# Side-chain changes in a minibinder for a DUF4102 protein

The binder covers a surface of strands, neighbouring helices and connecting loops on its target, a DUF4102 domain-containing protein from Enterobacteriaceae. This surface offers hydrophobic side chains, an accessible stretch of strand backbone and scattered charges. All structures and outcomes here come from computation, not measurement.

Target sequence: MALTDKQARSAKPSDKPYKLADTLGLYLLVKPNDFRIWYFKYRFEGKESGVSFGPYPETSLALAREKRDATRRVLKSGFTPSQQRRDEKRLSMND

Starting binder sequence: QYSEEELKRMFRERAKRMTETGEYKNVKKKSDLEVLIEGLVLAYADSEDENDFDLAVRFYRLLQ

Predicted complex (target, then binder):
Amino acid sequence: MALTDKQARSAKPSDKPYKLADTLGLYLLVKPNDFRIWYFKYRFEGKESGVSFGPYPETSLALAREKRDATRRVLKSGFTPSQQRRDEKRLSMND
Amino acid sequence: QYSEEELKRMFRERAKRMTETGEYKNVKKKSDLEVLIEGLVLAYADSEDENDFDLAVRFYRLLQ
């Protein structure tokens, strides 16, 4: 079930950090000190890890989803050093 | 080229600058890979978890 901005805005801190899940691995981490941080959970090379897209509300729900989609595109492509170097070389030679 | 301790300092300083300037909010001039790397750097700065650092270093080094 997708997270709403009202849910993110009205979240209250608890004694322990907790997550408000959006879709496709994005969630809002609500810390006991009332900091709310966007995270995207993913699995890479057999390890589960996360990336942070910054605090709510400074990072909007829409922006967090945009960053999740960008991150998912990299991970889906099966990122390799040679492919990344070709892409960087082509951009560098955009003359 | 940089030691692990130097990279940890660089990542923490970059995360601090991104937070202070709001740079993390600007995606229009960033590639998908840059968004991923910034997210890894921010996650490391928040958690100080070695697994977050290891992944950030791996993607950072693929650029240089």

The 64-residue minibinder meets the target through its second and third helices and the loop preceding helix 2. Each trial modifies the current lead, the best design so far, and is compared with it.

## Trial 1

Problem: What happens with the binder changes L40→Y in helix 2 and F59→W in helix 3?

Solution: The pair is predicted to be neutral and is not kept. Y40 retains leucine's contact with target V51 and adds packing and a hydrogen bond with target Y42. W59 reaches beyond target F44 to V74, L75, F79 and P81. More contact need not mean a better design.

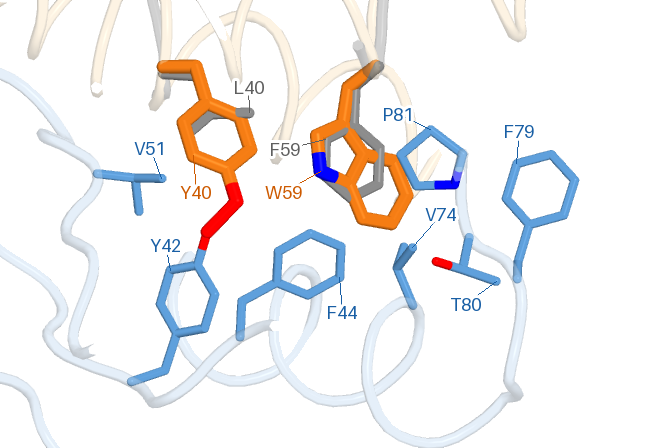
L40→Y and F59→W near target Y42, F44, V51 and F79, with old side chains gray, new ones orange and target residues blue. Only one of the repeated predictions is pictured each time, with dashes for its possible hydrogen bonds; a bond that most other predictions lack is treated as absent in the text.

## Trial 2

Problem: How does the binder fare with K29→G in the loop and F59→V in helix 3?

Solution: It is a better predicted binder and becomes the current lead. Position 29 has no steady target contact before or after. Position 59 trades target F44 for F79, while binder L36 gains target F79 and binder L55 gains target Y42. The smaller valine may let its neighbours settle closer, but neither change is isolated.

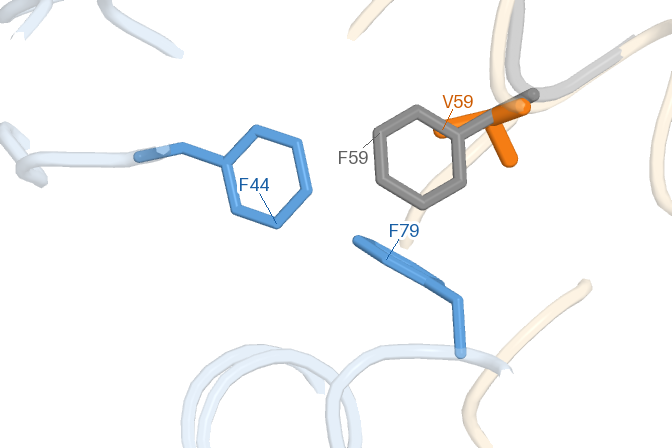
F59→V beside target F44 and F79.

## Trial 3

Problem: What follows from L36→V and L42→T, both in helix 2?

Solution: This combination is predicted to be deleterious. The shorter V36 keeps target V74 but exchanges F79 for T71. Binder L42 only grazes target S52 and G54, and threonine makes no lasting contact. Binder D46 also loses its salt bridge to target K31, which may contribute.

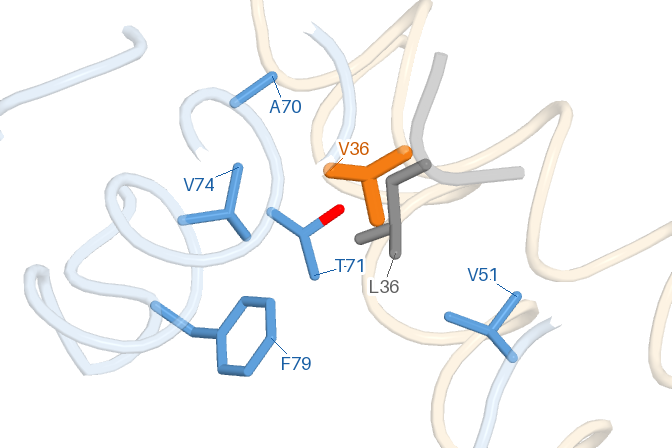
L36→V near target T71, V74 and F79.

## Trial 4

Problem: What is the effect of L40→R and D46→V in helix 2?

Solution: The result is a far poorer predicted binder. R40 still touches target V51 and hydrogen-bonds to target Y42 and S49. Valine, however, cannot reproduce aspartate's salt bridge to target K31 or hydrogen bond to target Y39. Either that loss or a charge at a hydrophobic site could be responsible.

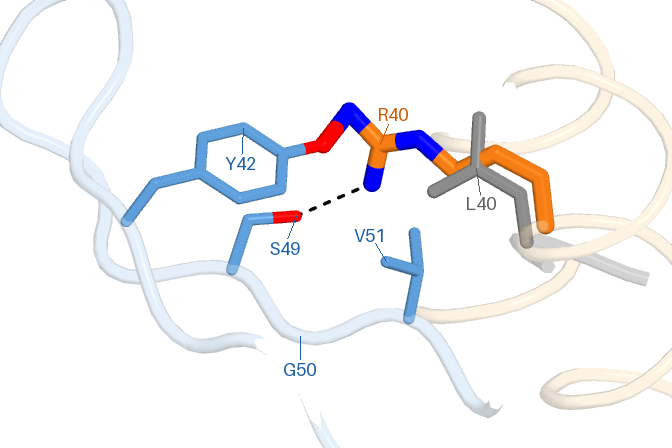
L40→R beside target Y42, S49 and V51.

## Trial 5

Problem: Suppose helix 2 carries G39→Q and L40→N. What is expected?

Solution: Together they are predicted to be strongly deleterious, and the binder cannot be placed reliably. In the current lead, G39 forms a backbone-to-backbone hydrogen bond with target S52, and L40 rests against target Y42 and V51. Glycine's lack of a side chain probably permits this close approach, although losing leucine may matter too.

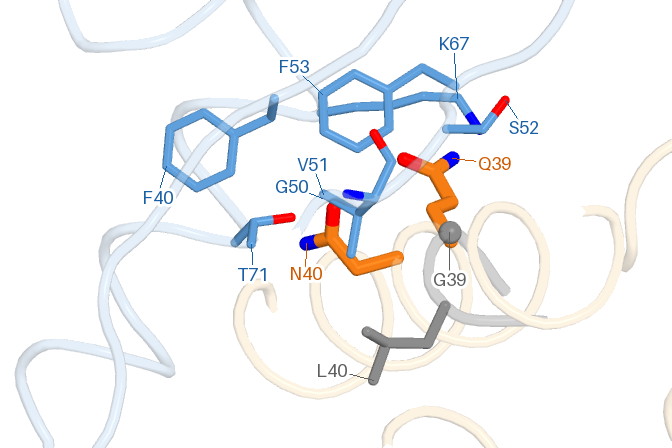
G39→Q and L40→N overlaid on the current lead's pose, near target V51, S52 and F53.

## Trial 6

Problem: What does L42→N in helix 2 do alone?

Solution: It gives a much poorer predicted binder. Where leucine makes only glancing contact, asparagine touches target S52 and hydrogen-bonds to its backbone. Meanwhile, binder A43 loses target S52, and binder D46 loses its salt bridge to target K31. The new bond may come at the expense of the helix's wider fit.

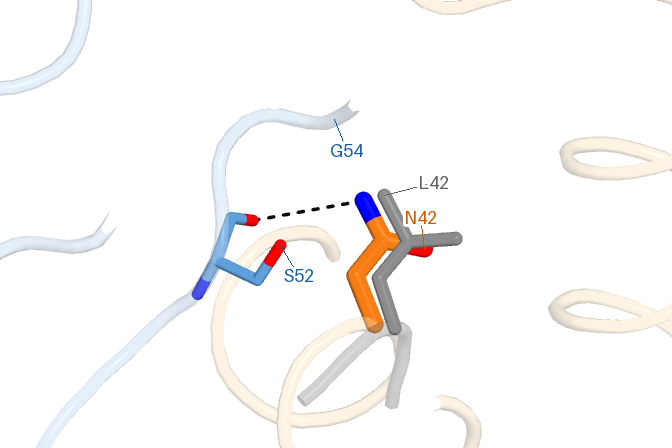
L42→N beside target S52 and G54.

## Trial 7

Problem: How does I37→F in helix 2 compare?

Solution: The change is predicted to be beneficial and joins the current lead. Neither side chain steadily touches the target. Elsewhere, binder D52 gains a hydrogen bond to target Y42, and binder D32 loses packing against target R73. These contacts do not clearly explain the gain.

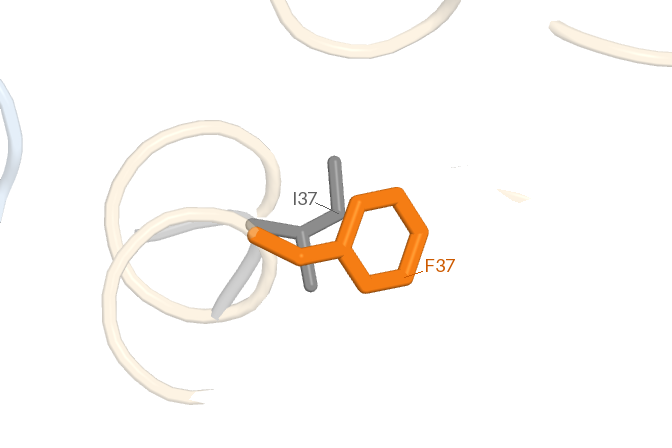
I37→F, with no target residue close enough to be drawn.

## Trial 8

Problem: What comes of V27→W in the loop with D52→V in helix 3?

Solution: The predicted effect is neutral, so the current lead stands. Tryptophan keeps target L63 and K67 and adds E66 and A70. V52 gives up aspartate's hydrogen bonds to target Y42 and S49. The changes may offset each other, or each may matter little.

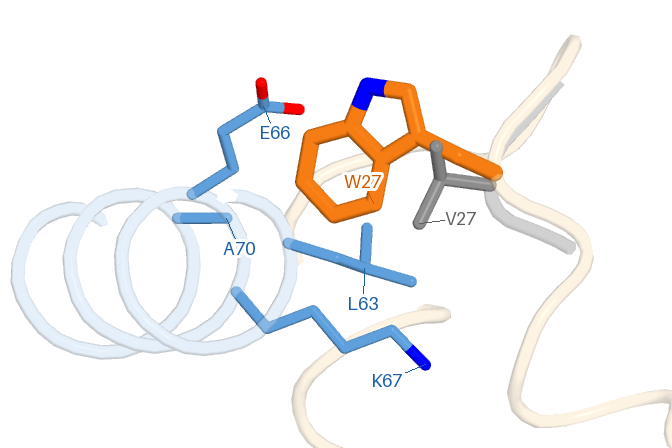
V27→W near target L63, E66, K67 and A70.

## Trial 9

Problem: How does the design respond to D32→F and A43→N in helix 2?

Solution: It is a far poorer predicted binder, with no dependable bound arrangement. In the current lead, D32 forms a salt bridge with target R73, and A43 sits against target V51 and S52. Removing the charge or crowding the strand could each explain the result.

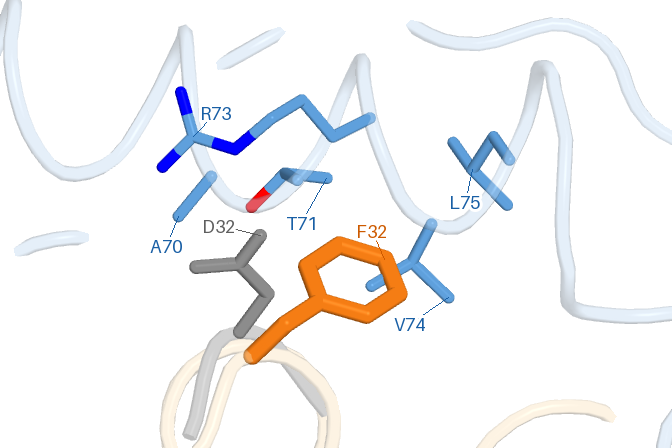
D32→F overlaid on the current lead's pose, near target A70, R73 and V74.

## Trial 10

Problem: What if helix 2 takes V35→D and G39→K?

Solution: These changes are predicted to be highly deleterious, leaving the binder's placement uncertain. Aspartate puts a charge where valine lies against target K67 and A70. Lysine adds bulk where the binder backbone bonds to target S52. Both plausibly disturb a close fit.

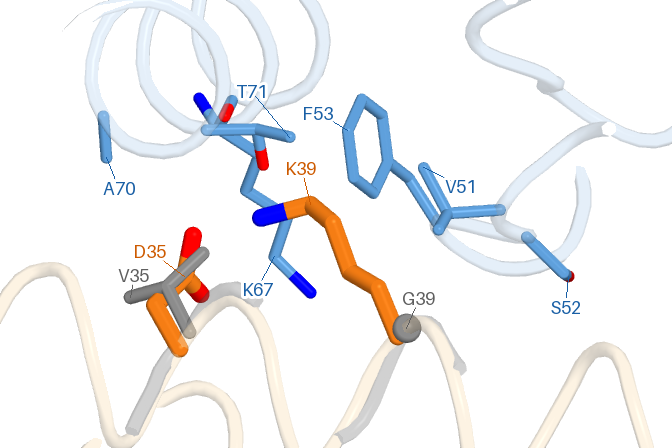
V35→D and G39→K overlaid on the current lead's pose, near target S52, K67 and A70.

## Trial 11

Problem: What is predicted for D32→Y and G39→E in helix 2?

Solution: A much poorer predicted binder results, again without a reliable pose. Tyrosine cannot keep the salt bridge to target R73, and glutamate may obstruct the approach to target S52. Neutral, positive and negative replacements of binder G39 all fare badly, suggesting a size limit, though each accompanies another change.

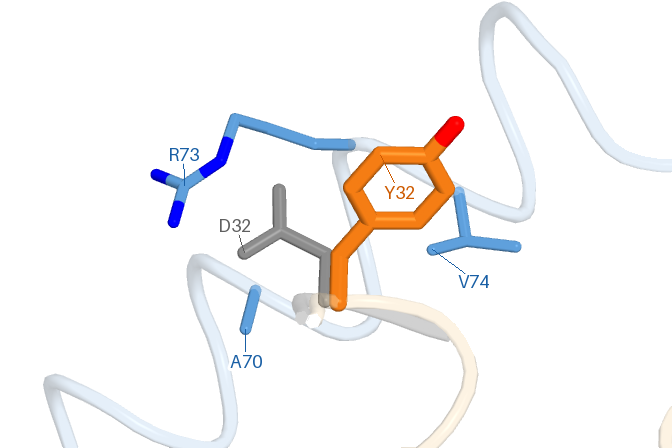
D32→Y overlaid on the current lead's pose, beside target A70, R73 and V74.

## Trial 12

Problem: Where do K25→I in the loop and V35→F in helix 2 leave the design?

Solution: The pair is predicted to be strongly deleterious. I25 keeps target E58 and adds L63, while F35 retains valine's partners, target K67 and A70. However, binder V27 loses target L63 and K67, and binder L40 loses target Y42. The bulky ring may push these neighbours away.

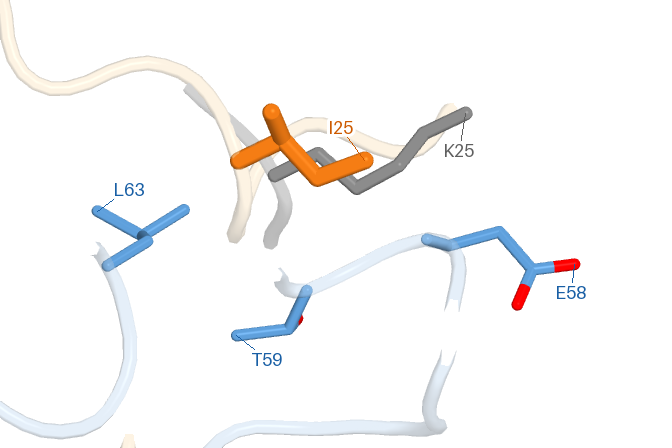
K25→I near target E58, T59 and L63.

## Trial 13

Problem: What results from L36→Q in helix 2 and D52→Q in helix 3?

Solution: This variant is a poorer predicted binder. Position 36 leaves target V74 for T71 and F79 and hydrogen-bonds to target Y42. Position 52 swaps hydrogen bonds with target Y42 and S49 for the backbone of target G50. Burying a polar amide at position 36 may cost more than its bond repays.

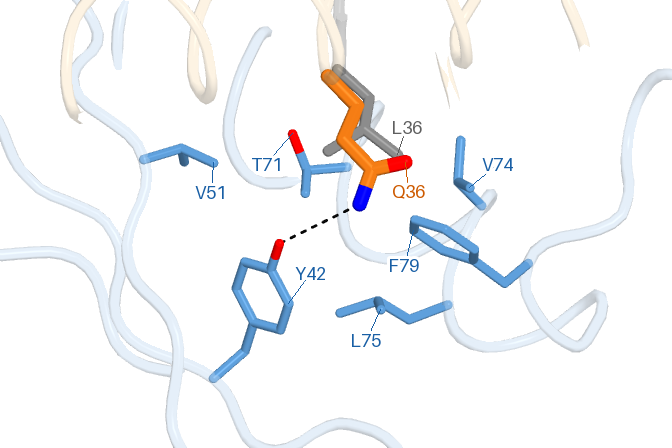
L36→Q among target Y42, T71, V74 and F79.

## Trial 14

Problem: What does L40→I in helix 2 do by itself?

Solution: It is predicted to be deleterious. Leucine nestles against target Y42 and V51, whereas isoleucine only brushes them and G50. The two are equal in size, so branching nearer the backbone probably limits isoleucine's reach.

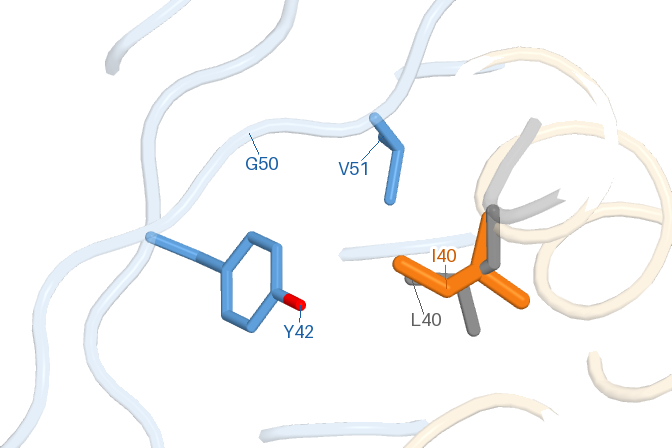
L40→I beside target Y42, G50 and V51.

## Trial 15

Problem: How do V35→I and L36→M in helix 2 perform together?

Solution: Predicted binding is about unchanged, and the pair is not kept. I35 maintains contact with target K67 and A70, while M36 extends from target V74 to T71 and L75. This helical patch seems to tolerate modest hydrophobic substitutions.

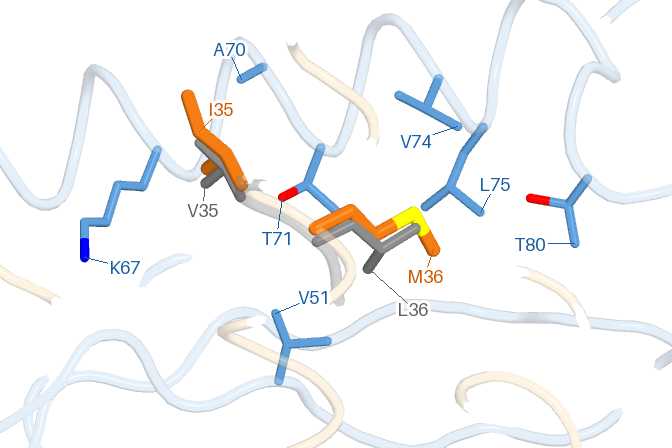
V35→I and L36→M near target K67, A70, T71, V74 and L75.

## Trial 16

Problem: What happens when V35→I is paired with D52→A in helix 3?

Solution: The combination is predicted to be beneficial and becomes the current lead. I35 again keeps target K67 and A70, while A52 gives up hydrogen bonds to target Y42 and S49. Isoleucine may fill its site better, or alanine may avoid the cost of partly burying a charge. The contacts do not settle which.

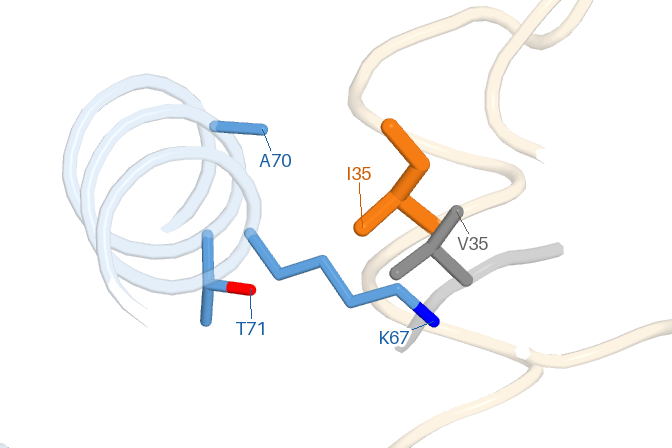
V35→I beside target K67, A70 and T71.

## The resulting design

The best design overall is: QYSEEELKRMFRERAKRMTETGEYKNVKGKSDLEILFEGLVLAYADSEDENAFDLAVRVYRLLQ

It carries K29→G, V35→I, I37→F, D52→A and F59→V. It is a far better predicted binder than the start, with a confidently modelled interface.

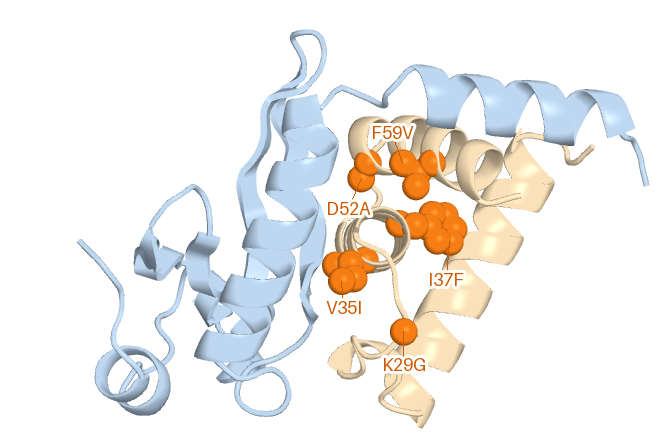
The final complex, with the target pale blue, the binder pale orange and side chains that differ from the start as orange spheres.

## What this target wants

The predictions favor a binder whose helix 2 lies close against the target strand, with G39 bonding to the backbone of target S52 and a small A43 nearby. Hydrophobic side chains surround this contact: valine or isoleucine at binder position 35 against target K67 and A70, leucine or methionine at 36 against target V74, and leucine at 40 against target Y42 and V51. Binder F37 and L42 are also favored despite little direct contact.

At the edges, the best design pairs binder D32, D46 and R58 with target R73, K31 and E45, respectively. Binder L55, V59 and L62 gather around target F79, and binder position 52 needs no hydrogen-bonding side chain.

The predictions most directly disfavor isoleucine at binder position 40 and asparagine at 42. Paired changes also argue against replacing G39, placing a charge or aromatic ring at 35, making 36 shorter or polar, and removing the acids at 32 and 46.